# A nanobody at the surface of a NifU domain

The surface covered by this nanobody mixes hydrophobic helical side chains with the charges of nearby arginines, lysines and glutamates. It belongs to a bacterial NifU N-terminal domain-containing protein of the NIF system for FeS cluster assembly.

Target sequence: MRSPKHFGRMNNPTSAVCIKGPCGDEMEFYLVINDGIIEEVKFYTDGCISTIACGEVAARLAQGKSINEVLDISPGKVKQILKELPQTHSHCSILAVCTLHRAVADFLLKNKF

Starting nanobody: QVQLVESGGGLVQTGGSLRLSCAASGRTSTIDIMGWFRQAPGKEREFVSSINLGDGSTFYANSVKGRFTISRDNAKNTVYLQMNSLKAEDTAVYYCAAINFPFVPLSHEEIVDYWGQGTQVTVSS

A model of the two together, with the target as the first chain:
């Protein structure tokens, strides 16, 4: 199966984080942030296809956006785009968005602007 | 590296029919889903229909269900939108769209990888 556009790890990101969700899946997000704009996004997960889909959608929503726009991305929006996800996979959207937001928060704390 | 070219738009009377075509070229083996969006004057672009190129499954917006039929010719890398029983509210620029993302139907413009230039459909009485 071909990997999605944003799947993979990144060398020399501006920010990188890894979060382990309550179901045991891990999600990594890697951002390049320049002048408050998310120029490049990658994510990696050891999770199932549903977790990969949620990470990819979160990454697509974040690409090219300002930090404030990324902080407005919700798990509900990701879930809406992926309407056909079984109910048992709804926590994937929370993991993806939380990991993305944590990567933004880590950047903001390190840069204090 | 995928180009999408629409054709088949034009002027048609209410109740009439049109068939749109979208030919894909370039790295077409990476395309998982193709479909159509439309944008009426002064409105946001909206989903119309999509087809999964692997399994042939189709999806339609409620406003066109029963009147429009999407189909594919994988040998020609082409999808078609047969539009029947056309109404004035169907007047719009119709855009072909494609994604290399096989897990969900094409329903939101935010996840589209490739867009065509659009073809005008005008329905008049």
């Amino acid at each position: 199966m071909r990997s999605p556009k944003h799947f993979g790890r990144m060398n020399n990101p501006t920010s990188a984080v890894c979060i382990k969700g309550p179901c045991g899946d891990e999600m990594e997000f890697y951002l390049v942030i320049n002048d408050g704009i998310i120029e490049e996004v990658k994510f990696y997960t050891d999770g199932c296809i549903s977790t990969i889909a949620c990470g990819e959608v979160a990454a697509r929503l974040a690409q090219g956006k300002s930090i404030n726009e990324v902080l407005d991305i919700s798990p509900g929006k990701v879930k809406q785009i992926l309407k056909e996800l079984p109910q048992t996979h709804s926590h994937c959207s929370i993991l993806a968005v939380c990991t993305l937001h944590r990567a933004v928060a880590d950047f903001l704390l390190k840069n204090k602007f | 590296q995928v180009q999408l070219v629409e054709s088949g738009g034009g002027l048609v009377q209410t109740g009439g029919s049109l068939r749109l075509s979208c030919a894909a070229s370039g790295r077409t083996s990476t395309i998982d889903i193709m479909g159509w969006f439309r944008q009426a004057p002064g409105k946001e672009r909206e989903f119309v229909s999509s087809i999964n190129l692997g399994d042939g499954s189709t999806f339609y917006a409620n406003s066109v269900k029963g009147r429009f039929t999407i189909s594919r010719d994988n040998a020609k890398n082409t999808v078609y939108l047969q539009m029947n029983s056309l109404k004035a509210e169907d007047t719009a620029v119709y855009y072909c769209a494609a994604i290399n993302f096989p897990f969900v139907p094409l329903s939101h413009e935010e996840i589209v990888d490739y867009w065509g230039q659009g073809t005008q459909v005008t329905v008049s009485s």

Residues are numbered sequentially along each chain, without an antibody numbering scheme. Initially, the binder's CDR3 lies across the target helices bearing A53, R60 and I81, while CDR1 meets target R2 and CDR2 meets target E84. Every structure and binding outcome here comes from computation, and none from measurement. Each variant mutates the binder and is compared with the parent sequence, the best design up to that point.

## 1. F101K

F101, in CDR3, rests against target A53, E56 and V57. With lysine in its place, predicted binding is greatly reduced, and no reliable pose emerges. Although lysine could in principle pair with target E56, a flexible, charged chain is probably a poor substitute for a ring covering nonpolar helix surface.

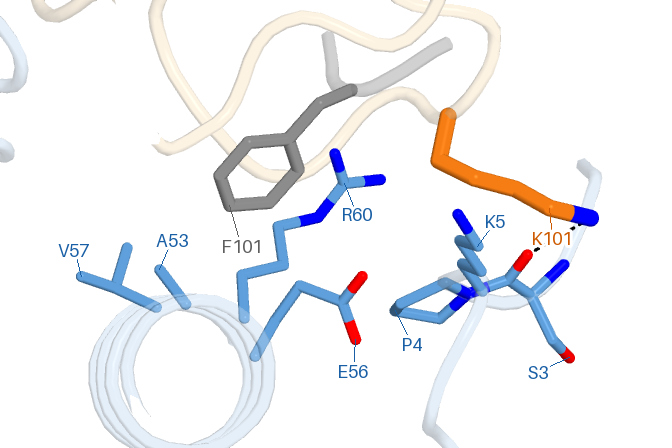
F101K beside target A53, E56 and V57, with the old side chain in gray, the new one in orange and target residues in blue. The close-ups each come from a single predicted structure, whose polar contacts are dashed; the text follows the consensus of the predictions, so the two can differ.

## 2. P105E

P105, in CDR3, lies against target E84. The glutamate variant ranks better and becomes the parent sequence. E105 leans on target K83 and forms a main-chain hydrogen bond with target I81, while binder F103 gains one with target K83. Binder V104 shifts from target L82 to I81, and binder F59 leaves target E84. Proline lacks an amide hydrogen, so removing it plausibly allows this backbone pairing.

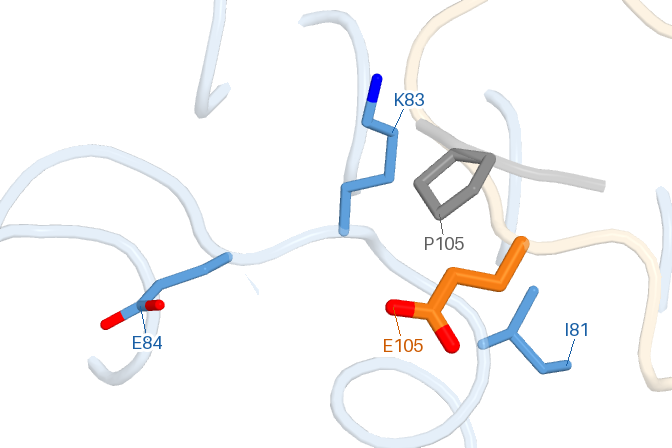
P105E with target I81, K83 and E84.

## 3. I111L

The side chain of CDR3 residue I111 touches target R60 and I81, and its backbone hydrogen-bonds to R60. Leucine leaves predicted binding essentially unchanged and is not kept. The R60 contacts survive, but target I81 loses both this packing and its bond to binder E105, and binder E110 loses its salt bridge to target K77. Similar size and hydrophobicity may be enough here.

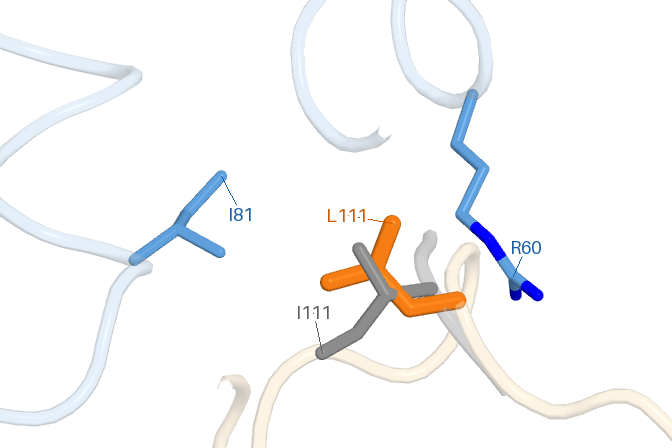
I111L with target R60 and I81.

## 4. S29E

S29, in CDR1, only grazes target R2 in the parent sequence. The variant ranks about level, so serine stays. Glutamate also just brushes the arginine, and binder F103 loses contact with target A53. Opposite charges apparently offer little when they do not settle into a salt bridge.

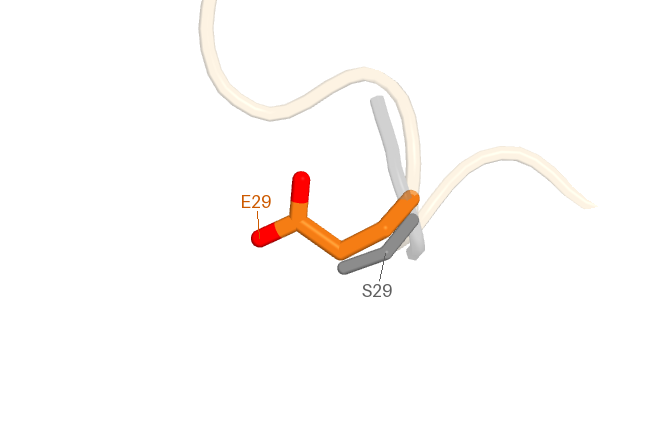
S29E, with no target residue close enough to be drawn.

## 5. I111E

This mutation puts an acid in place of the isoleucine lying against target R60 and I81. The result is a large predicted loss, with no dependable pose. Given that leucine is tolerated, the position probably needs a nonpolar group against the arginine's hydrocarbon stem more than a partner for its charge.

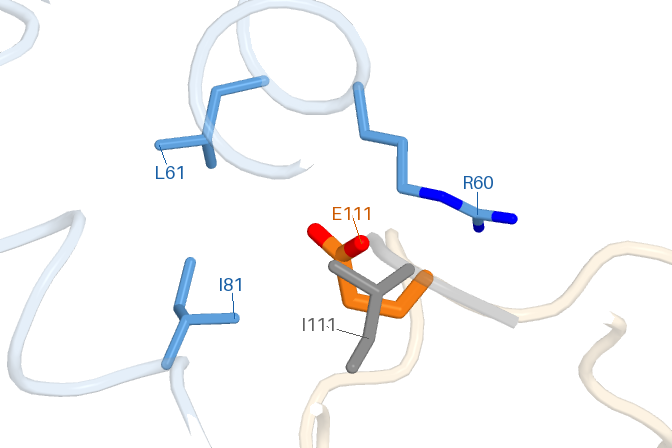
I111E with target R60, L61 and I81.

## 6. E105I

E105 pairs its backbone with target I81 and rests on target K83. Predicted binding is improved by isoleucine, which is carried forward. Both contacts persist, and binder D55 gains a salt bridge to K83. A β-branched residue may suit the extended backbone and the lysine's aliphatic stem, suggesting that the earlier gain did not depend on glutamate's charge.

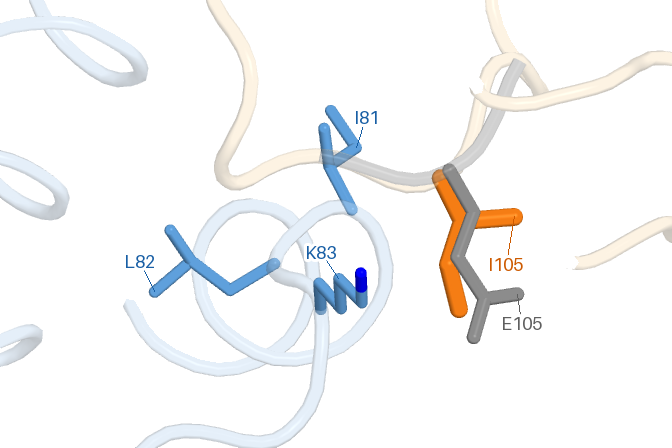
E105I with target I81, L82 and K83.

## 7. D55W and P102A

D55, in CDR2, forms a salt bridge with target K83, which CDR3 residue P102 scarcely reaches. Together the mutations rank far worse. Neither new residue holds a steady contact with the target. The missing charge pair or a more flexible CDR3 could be responsible, but their effects cannot be separated.

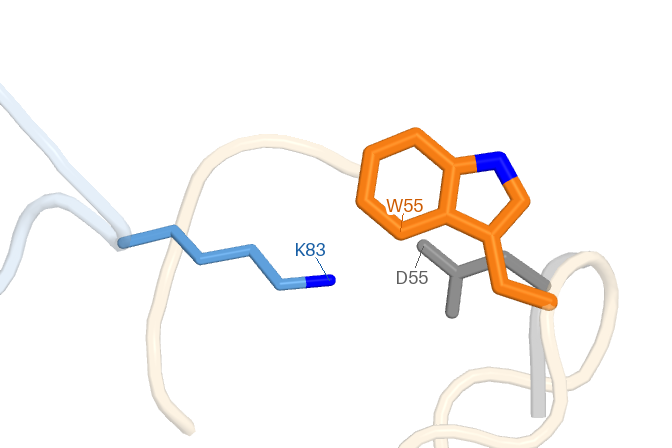
D55W with target K83.

## 8. V104Y

V104, in CDR3, sits against target I81. Tyrosine brings a large predicted loss. It reaches target V57, R60, I81 and L82 and hydrogen-bonds to R60, while binder I105 picks up target E84. However, target K83 loses its salt bridge to binder D55 and its backbone bond to binder F103. The ring seems to win its contacts by displacing the surrounding loop.

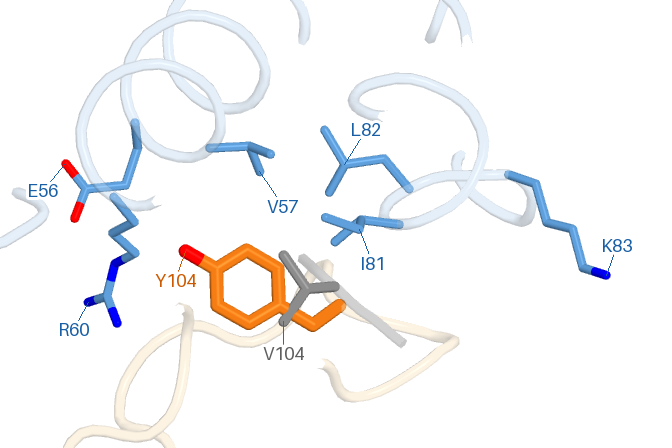
V104Y with target V57, R60, I81, L82 and K83.

## 9. V104T

Threonine preserves the shape of the valine touching target I81 but swaps a methyl for a hydroxyl. Predicted binding is reduced. T104 still meets I81, so the contacts alone do not explain the loss. A likely cost is placing a polar group in nonpolar surroundings.

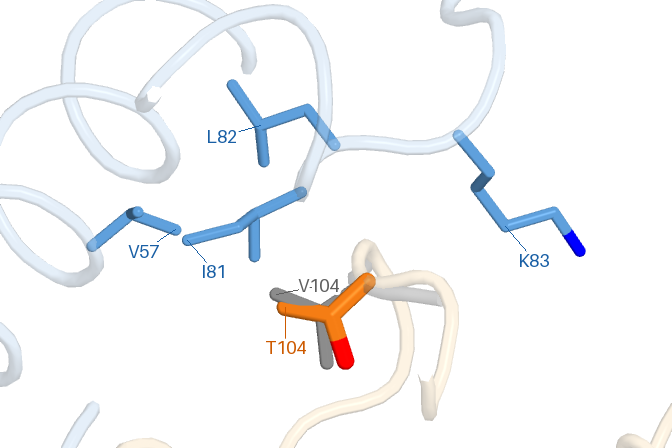
V104T with target V57, I81, L82 and K83.

## 10. T30S and F103Y

T30, in CDR1, is at the fringe of target R2. F103, in CDR3, lies on target M1, I49 and L85, with its backbone bonded to target K83. Predicted binding is about the same, and the parent sequence stands. S30 remains peripheral, while Y103 keeps the backbone bond and covers target I49 and A53. The retained ring probably supplies comparable packing.

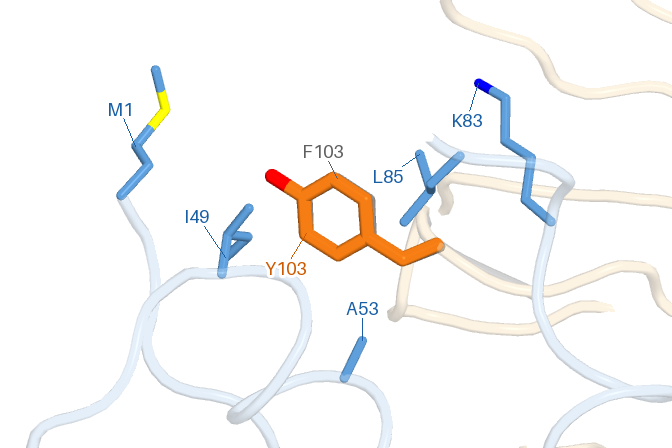
F103Y with target M1, I49, A53, K83 and L85.

## 11. F103D and I105E

F103 covers target M1, I49 and L85, and I105 rests on target K83. With both made acidic, the variant ranks far worse. Their backbone bonds remain, but D103 makes none of the ring's packing contacts. Binder F101 moves from target P4 toward V57 and R60, and binder S57 hydrogen-bonds to target K83. Lost hydrophobic cover is a likely cause, although I105E also reverses an earlier predicted gain.

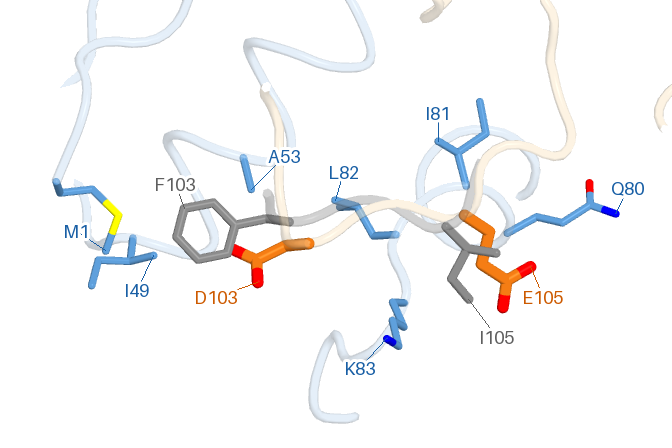
F103D and I105E with target M1, I49, A53, I81 and K83.

## 12. T30S and F103L

The threonine near target R2 again becomes serine, and the ring on target M1, I49 and L85 becomes leucine. There is no clear predicted gain or loss, and neither mutation is retained. The backbone of S30 hydrogen-bonds to target R2. L103 contacts target M1, I49 and A53 and preserves the backbone bond to K83, suggesting that this patch accepts aliphatic as well as aromatic bulk.

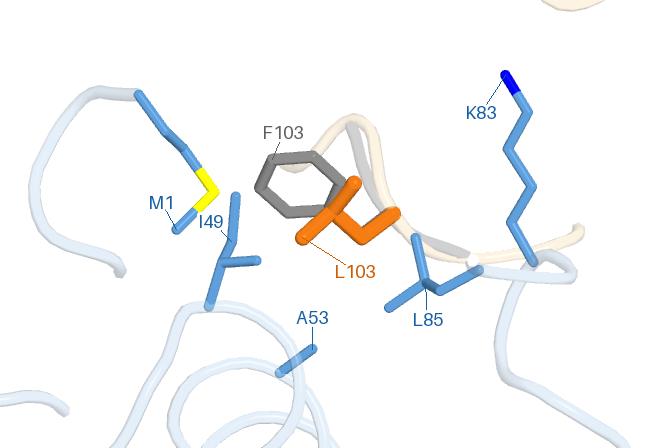
F103L with target M1, I49, A53, K83 and L85.

## 13. F101L and D113T

F101 lies against target P4, A53 and E56, while D113, also in CDR3, forms salt bridges with target K5 and R60. Predicted binding is sharply reduced, and the binder cannot be placed with confidence. Leucine offers less flat surface and threonine has no charge, so either mutation, or both, could account for the loss.

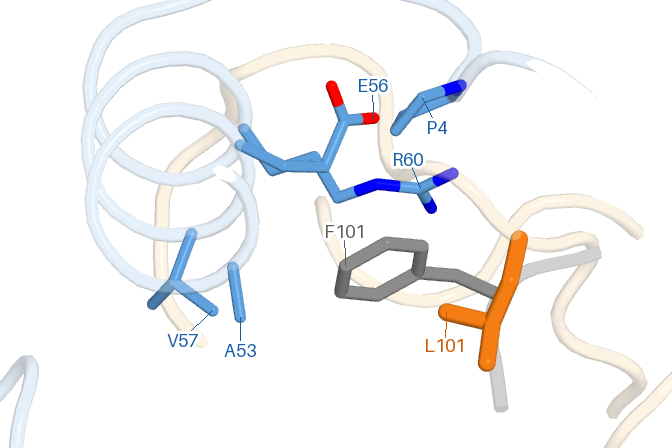
F101L, with the variant laid onto the parent's pose, beside target P4, A53, E56, V57 and R60.

## 14. F103G and S107I

F103 spans target M1, I49 and L85, whereas S107, further along CDR3, hardly touches target I81. The pair ranks much worse. I107 now rests on I81 and binder F101 gains target R60, but G103 merely skims target L82. Removing the ring and loosening the backbone probably outweigh the added packing, though neither mutation is tested alone.

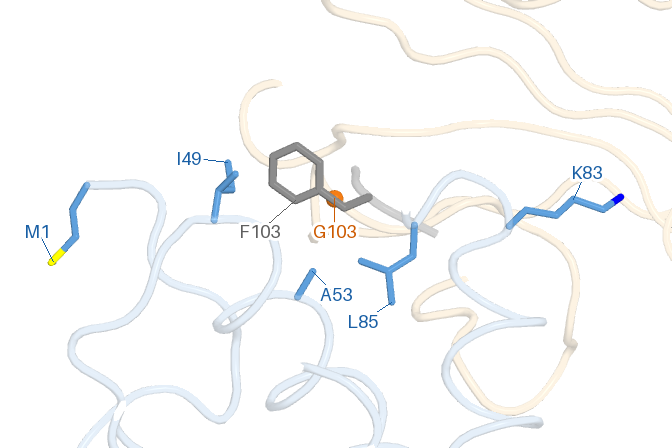
F103G with target M1, I49, A53, K83 and L85.

## 15. N52D and E110D

N52, in CDR2, makes only glancing contact with target K83. E110, in CDR3, touches target L61 and forms salt bridges with target K65 and K77. The two aspartates give a predicted gain and enter the parent sequence. D52 takes over the K83 salt bridge from binder D55. D110 keeps only the bridge to K65, and binder H108 now meets target L61. Better-placed charges may explain the gain, but neither mutation can be credited individually.

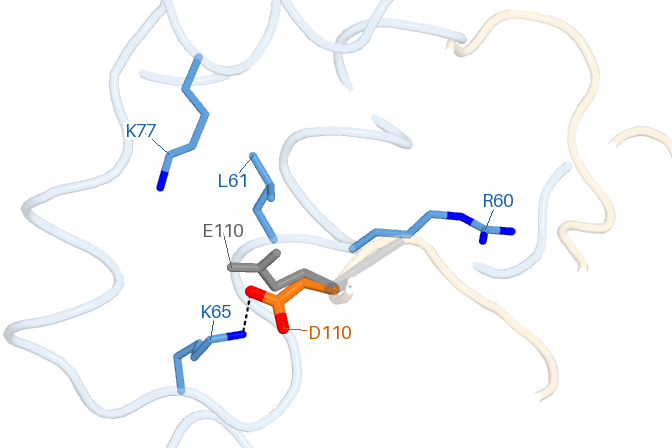
E110D with target R60, L61, K65 and K77.

## 16. V104W

Tryptophan replaces the valine beside target I81. Predicted binding is strongly reduced, so valine stays. W104 spreads across target E56, V57, R60 and I81, while binder F101 loses target E56 and binder F103 loses target A53. As with tyrosine, a large ring appears to unseat its neighbors.

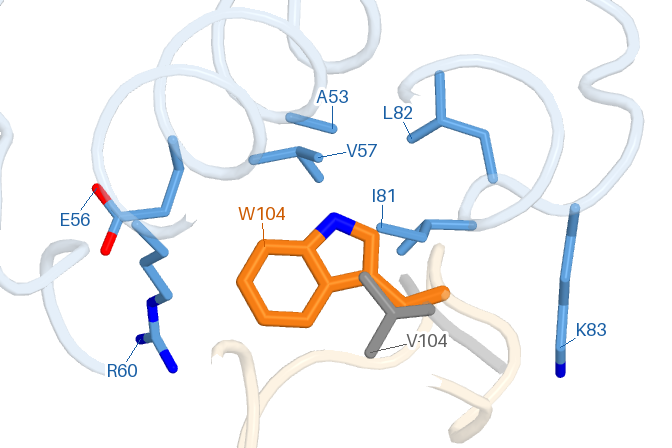
V104W with target A53, E56, V57, R60 and I81.

## What the target asks of a binder

The best design comes from variant 15. It carries N52D, P105I and E110D and ranks far better than the start, with a confidently predicted interface.

Final nanobody: QVQLVESGGGLVQTGGSLRLSCAASGRTSTIDIMGWFRQAPGKEREFVSSIDLGDGSTFYANSVKGRFTISRDNAKNTVYLQMNSLKAEDTAVYYCAAINFPFVILSHEDIVDYWGQGTQVTVSS

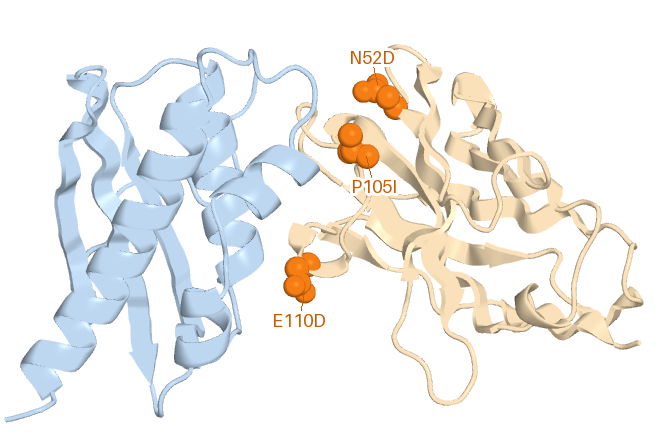
The final complex, with the target in pale blue, the binder in pale orange and side chains that differ from the start as orange spheres.

The predictions favor a hydrophobic CDR3 whose backbone pairs with target I81 and K83. Binder F101 is best kept over target P4, A53 and E56. Binder position 103 suits a substantial hydrophobic side chain near target I49 and A53, with phenylalanine, tyrosine and leucine all accommodated. Position 104 favors small, nonpolar valine against target I81. At 105, isoleucine ranks above glutamate, and glutamate above proline. Position 111 accepts isoleucine or leucine against target R60, while binder H108 covers target L61 and I81.

Around this core, the favored design sets binder acids against target bases: D52 with K83, D110 with K65, and D113 with K5 and R60. The CDR1 mutations tried make little apparent difference.

The predictions argue against lysine at binder position 101, glutamate at 111, and large rings or a hydroxyl at 104. Variants that strip the bulk from 103 also rank poorly, though each carries a second mutation. Extra contacts are no sure route to a predicted gain when they disturb those the loop already makes.